User: The target is a bacterial S-adenosylmethionine decarboxylase: MLGCEWIIDAYGCDPDRLRDLEVMIGLCETIVEQLELHVVGKPVWHQFPGHAGVTGLYLLSESHLACHTYPEVRVATLNLYCCRWIQERPWNELLSEILGASHCDVVSLTRGRNANLNSSPSKESDR

The starting design is a nanobody: EVQLVESGGGVVQPGRSLRLSCAASGFLFSLYVMHWVRQAPGKGLEWIGNINYRGKTSYNPSLKSLVTISRDDSTNTLYLQMNSLRAEDTAIYYCARSLAGVENFDYWGKGTLVTVSS

Modelled complex:
Amino acid sequence: MLGCEWIIDAYGCDPDRLRDLEVMIGLCETIVEQLELHVVGKPVWHQFPGHAGVTGLYLLSESHLACHTYPEVRVATLNLYCCRWIQERPWNELLSEILGASHCDVVSLTRGRNANLNSSPSKESDR
Amino acid sequence: EVQLVESGGGVVQPGRSLRLSCAASGFLFSLYVMHWVRQAPGKGLEWIGNINYRGKTSYNPSLKSLVTISRDDSTNTLYLQMNSLRAEDTAIYYCARSLAGVENFDYWGKGTLVTVSS
């Protein structure tokens, strides 16, 4: 396999925290520190007009971390792609503490599973 | 409720050492960056240093040789060791918390007074 991806949807979050850029920076920096990931350059952040949700993108030496918040429906979404296996985190505990989330859906995906297969790629994964 | 309670202050002689404690409750202590800050009489706030959840410390360069910050996540306690105390170290000492990468402190203790008297 070439990498893994974590896809996290946090529900029931505190809308004021979801509008707070510094809270979202703190969340992402905590993830980066706990997983021993390394940021390349500066993260990019944007806050939307209207409901004041935020979106953020981290370039990492081992891939990328992104997040996006929807205060109007009390949701935060995160995705972490890494070119190495990352052990499962207690995402519920982290997101409950920092965002007030009541529930999280967490999906992990293996990426590039068929990189060495030549026998029958569905969309031609030739060398 | 988030609480930060400092202790260990008092009157000490110049040249002596002192260890301050900060008892934390009401939050997941292990997730936060913990800081020490002091305020001398009639002066502004002076940042002393911090310690992240992995135990990595950063210090105010002017104080680096005189202080050591540590934490014990099993007892939710932050420590400040101060050595070779001087009269100018007389101050109220506060502990504070922040999230990683965030400059604002969202909770502070009430402080503990250290008086260094010759």

How does it sit on the target?

Reply: Every structure and outcome here is computed rather than measured. The nanobody lies against a mostly helical surface rich in glutamates. In CDR1, L28 touches target E93 and E97, L31 touches target L94 and E97, and Y32 hydrogen bonds to that same E97. In CDR2, Y53 hydrogen bonds to the backbone of target E33 and Q34, while R54 forms a salt bridge with target E36. In CDR3, L99 rests against target G26 and I98, A100 meets target E29, and V102 and N104 reach target E22. Numbering is sequential along each chain, with no antibody scheme applied.

User: What does L to I at position 31 of the binder do?

Reply: The mutant ranks higher and becomes the current lead. Leucine touches target L94 and E97, whereas isoleucine touches E97 and I98. Its earlier branch point may suit this partly hydrophobic stretch of helix, though the contacts offer no clear reason. Elsewhere, binder R54 loses a hydrogen bond to the backbone of target E33.

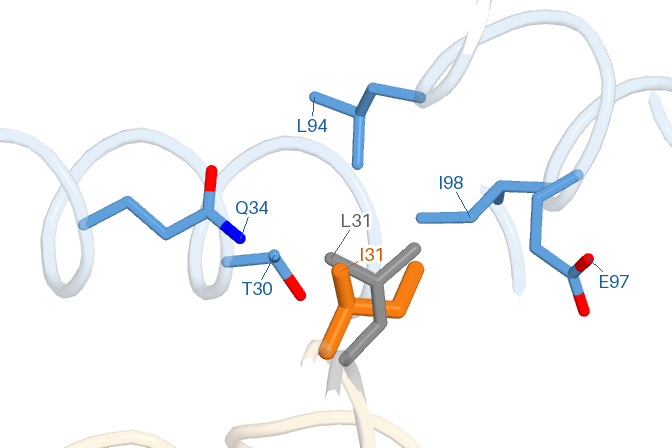
L to I at position 31, with the old side chain gray, the new one orange, and target residues including L94, E97 and I98 blue. Here and below, any dashes link polar atoms that lie close in one sampled model; the description keeps to bonds found in a majority of the models.

User: What about Y to D at position 53?

Reply: It is predicted to bind far worse, so tyrosine stays. Tyrosine lies against target E33 and Q34 and hydrogen bonds to their backbone, but the aspartate mutant cannot be placed reliably. A negative charge so near target E33 is probably repelled.

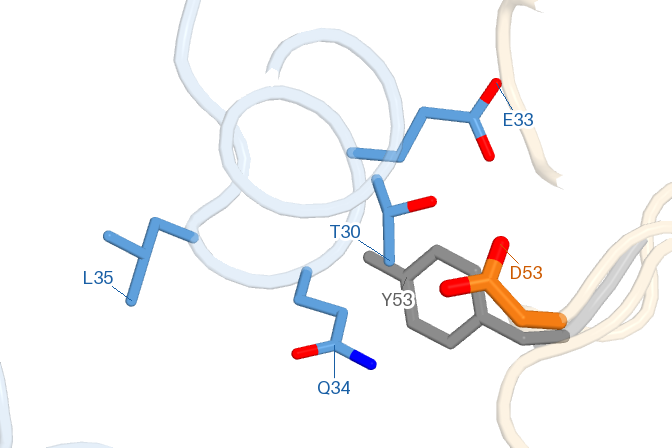
Y to D at position 53, overlaid on the current lead's pose beside target E33 and Q34.

User: And A to T at position 100?

Reply: This ranks far lower than the current lead. Alanine sits against target E29, while threonine leaves no trustworthy arrangement to inspect. A hydroxyl or a branch right next to the backbone might disturb the CDR3 loop, but that is conjecture.

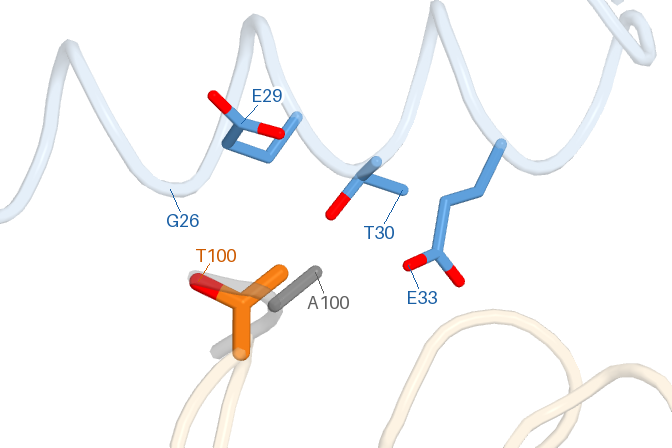
A to T at position 100, with target G26, E29, T30 and E33.

User: How does L to Y at position 99 fare?

Reply: The substitution is predicted to impair binding severely. Leucine fits against target G26 and I98, where glycine's lack of a side chain lets it approach the helix closely. The mutant's placement is uncertain, perhaps because a long ring with a polar tip does not fit that nonpolar spot.

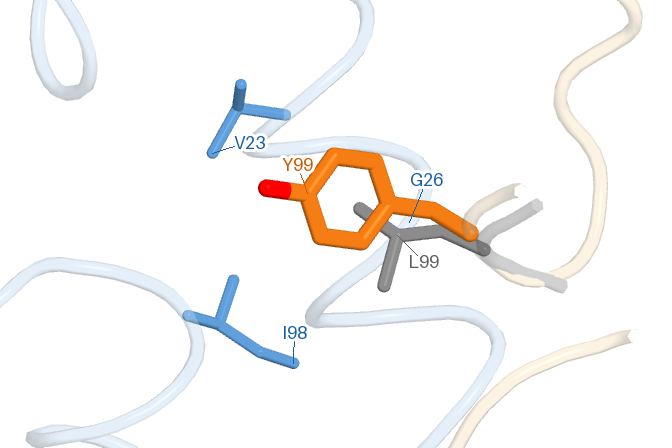
L to Y at position 99, near target V23, G26 and I98.

User: What about L to W at position 99?

Reply: It also ranks far lower, and leucine is kept. No dependable pose emerges to show what replaces the contacts with target G26 and I98. Tryptophan is largely hydrophobic but much bulkier, which suggests that size and shape matter here.

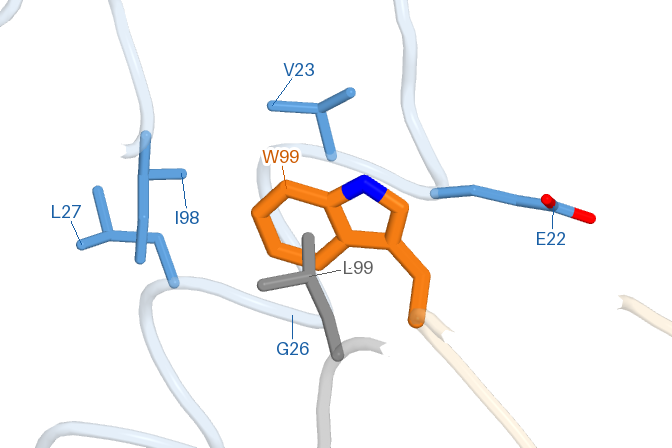
L to W at position 99, superimposed on the current lead's pose near target V23, G26 and I98.

User: What happens with G to H at position 101?

Reply: The mutant is predicted to bind worse. Glycine only grazes target I25 and E29, whereas histidine lies against E29 and E33 and hydrogen bonds to the latter. The added contacts do not explain the drop. Possibly the loop depends on a backbone shape that glycine adopts more easily.

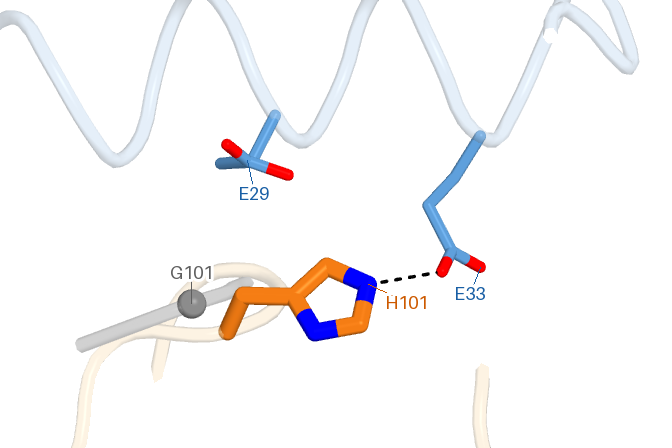
G to H at position 101, beside target E29 and E33.

User: And Y to G at position 53?

Reply: This ranks far higher, so G53 joins I31 in the current lead. Tyrosine's contacts with target E33 and Q34 give way to a hydrogen bond from the glycine backbone to E33, and binder R54 now leans on that glutamate too. Removing the ring plausibly lets CDR2 settle more snugly around it.

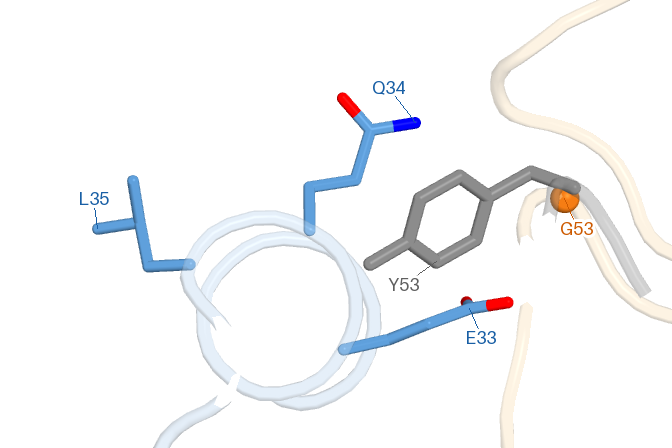
Y to G at position 53, with target E33, Q34 and L35.

User: What does N to R at position 104 do?

Reply: It is predicted to improve binding and is carried forward with I31 and G53. By this stage the asparagine has no consistent contact with the target. Arginine forms salt bridges with target D20 and E22 and lies along E22, while binder V102 gains contact with target I25. A long, positively charged side chain seems well matched to this acidic patch.

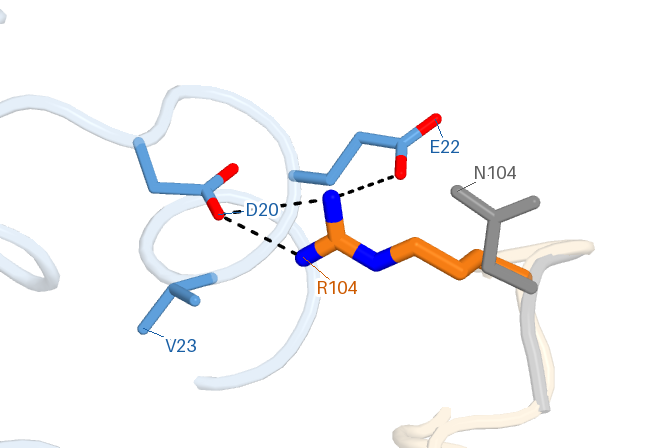
N to R at position 104, with target D20, E22 and V23.

User: How about F to L at position 27?

Reply: The ranking is essentially unchanged, and phenylalanine stays. Either residue only brushes target E97, so there is probably little at the interface for this substitution to alter.

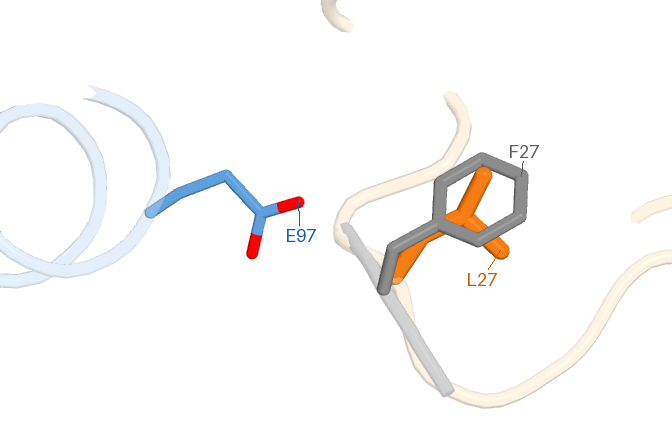
F to L at position 27, near target E97.

User: And L to D at position 99?

Reply: The mutant ranks far below the current lead. Leucine covers target G26 and I98, but with aspartate the binder has no reliable placement. Burying a charge at a nonpolar spot is likely to be costly, especially a negative one amid the target's glutamates.

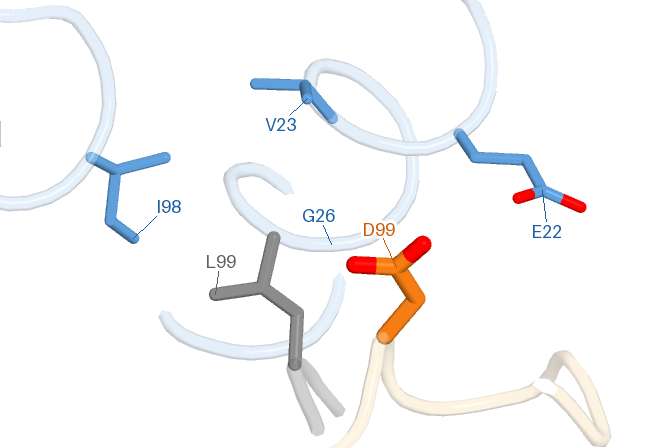
L to D at position 99, overlaid on the current lead's pose with target E22, G26 and I98.

User: What comes of L to Q at position 28?

Reply: It is predicted to impair binding, so leucine remains. Both residues touch target E97 and hydrogen bond to it through their own backbone. With the same contacts before and after, the decline is unexplained.

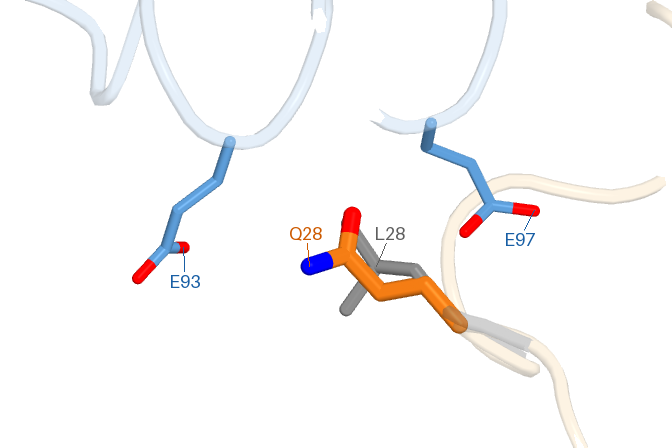
L to Q at position 28, beside target E93 and E97.

User: What about Y to W at position 32?

Reply: It ranks about level with the current lead and is not adopted. Tryptophan, like tyrosine, lies against target E97 and hydrogen bonds to it. Both offer an aromatic surface and a hydrogen bond donor, which may be what this position needs.

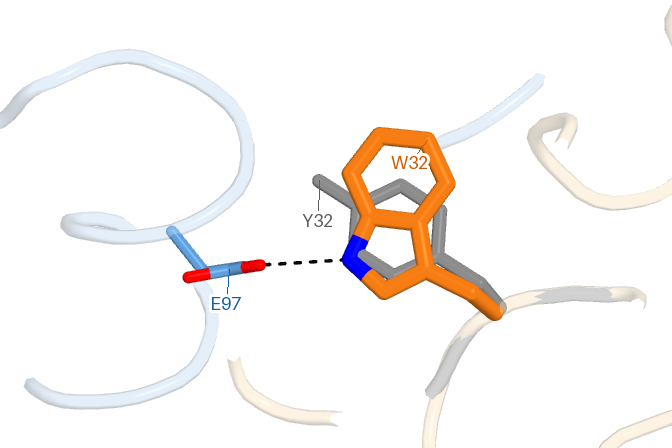
Y to W at position 32, with target E97.

User: How does A to L at position 100 fare?

Reply: Predicted binding is about the same, and alanine stays. Leucine keeps the contact with target E29 and extends to E33. That glutamate gains a salt bridge with binder R54 but loses its packing against binder N52, so the changes may cancel. Since leucine fits, size alone is unlikely to explain threonine's result.

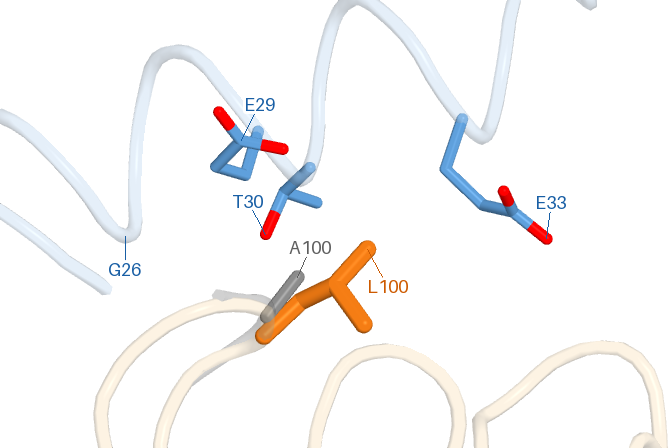
A to L at position 100, near target E29 and E33.

User: And V to I at position 102?

Reply: The mutant ranks neither higher nor lower to any real degree, so valine is retained. Both side chains touch target E22 and I25, although with isoleucine binder R104 no longer lies along E22. The extra carbon appears to fit without adding anything useful.

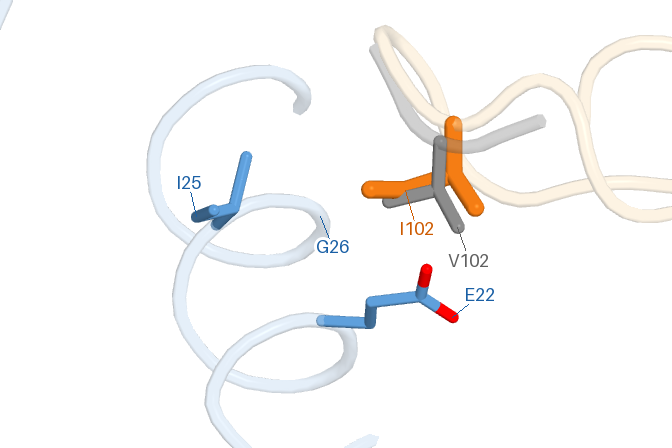
V to I at position 102, with target E22, I25 and G26.

User: What does I to L at position 31 do in the current lead?

Reply: Restoring the starting residue leaves the ranking about where it is, and isoleucine stays. Leucine keeps contact with target L94 and E97 but loses I98, while binder S30 gains a backbone hydrogen bond to target Q34. Isoleucine's earlier advantage may therefore depend on the rest of the interface, which now includes G53 and R104.

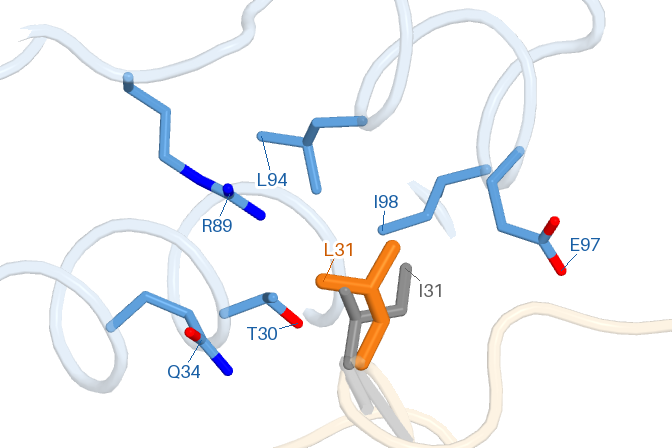
I to L at position 31, among target Q34, L94, E97 and I98.

User: What about I to F at position 31?

Reply: It is predicted to bind about as well as the current lead, which stands. The ring keeps target L94 and E97, gives up I98 and reaches Q34 and E93. Binder S30 again gains its backbone hydrogen bond to target Q34. This site seems to accept hydrophobic side chains of several shapes.

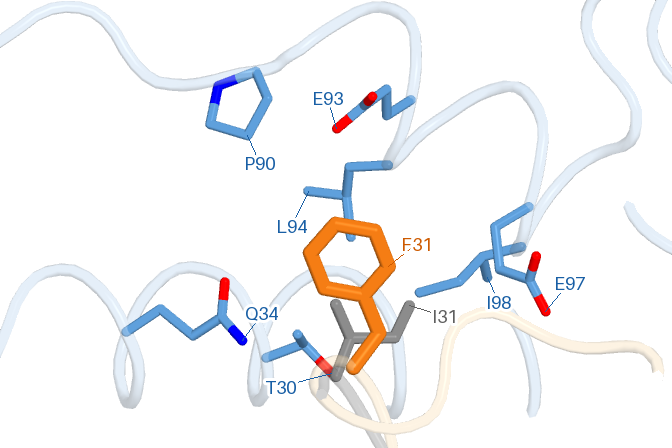
I to F at position 31, among target Q34, E93, L94, E97 and I98.

User: And L to H at position 28?

Reply: The two rank about equally, so leucine is kept. Leucine touches target E97 and bonds to it through the backbone. Histidine also touches and hydrogen bonds to E97, and reaches target E93 as well. Because histidine is tolerated, polarity alone seems not to account for the drop with glutamine.

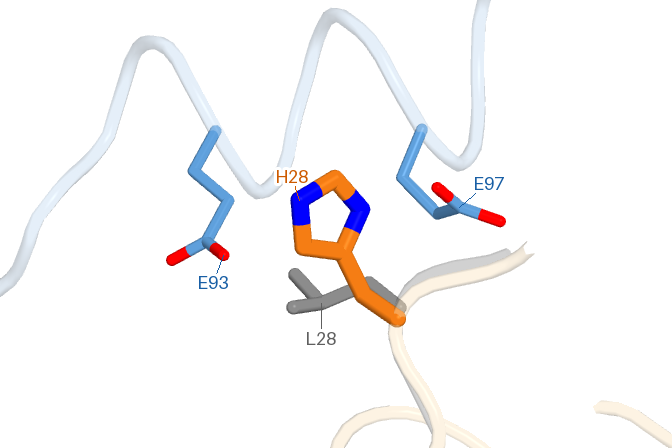
L to H at position 28, beside target E93 and E97.

User: Which design comes out best overall?

Reply: The current lead, which combines L to I at position 31, Y to G at position 53 and N to R at position 104. It ranks far higher than the start, and its interface is predicted with confidence.

Its sequence is: EVQLVESGGGVVQPGRSLRLSCAASGFLFSIYVMHWVRQAPGKGLEWIGNINGRGKTSYNPSLKSLVTISRDDSTNTLYLQMNSLRAEDTAIYYCARSLAGVERFDYWGKGTLVTVSS

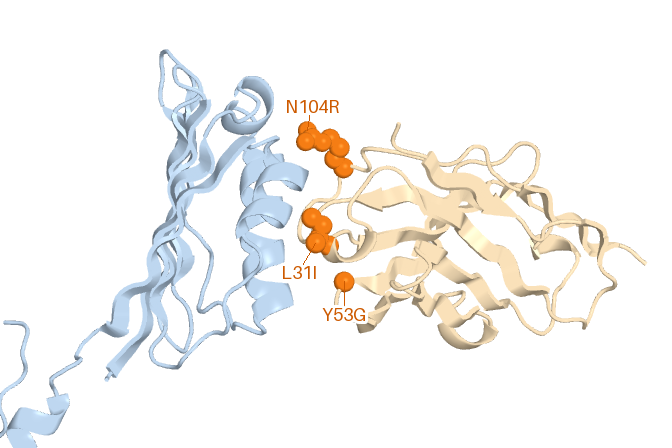
The whole final complex, with the target pale blue, the binder pale orange and the side chains that differ from the start as orange spheres.

User: What does this target want from a binder?

Reply: The predictions favor hydrophobic contact with the target's helices, surrounded by positive charges and hydrogen bond donors for its acidic residues. Binder L99 covers target G26 and I98, and leucine far outranks every alternative tried there. Binder position 31, facing target L94 and E97, accepts isoleucine, leucine or phenylalanine in the final design, and position 102 takes valine or isoleucine against target E22 and I25.

Around these, binder R104 pairs with target D20 and E22, binder R54 with target E36, and binder R97 with target E97. That last glutamate also takes hydrogen bonds from the binder's backbone at position 28 and from an aromatic donor, tyrosine or tryptophan, at 32. At binder position 53 the predictions strongly favor glycine, whose backbone joins binder N52 in holding target E33.

The binder substitutions they most disfavor are aspartate at 53 or 99, large aromatics at 99 and threonine at 100, followed by histidine in place of G101 and glutamine at 28. Extra contacts alone do not ensure a higher rank, so the predictions favor side chains that match the available space and local charge.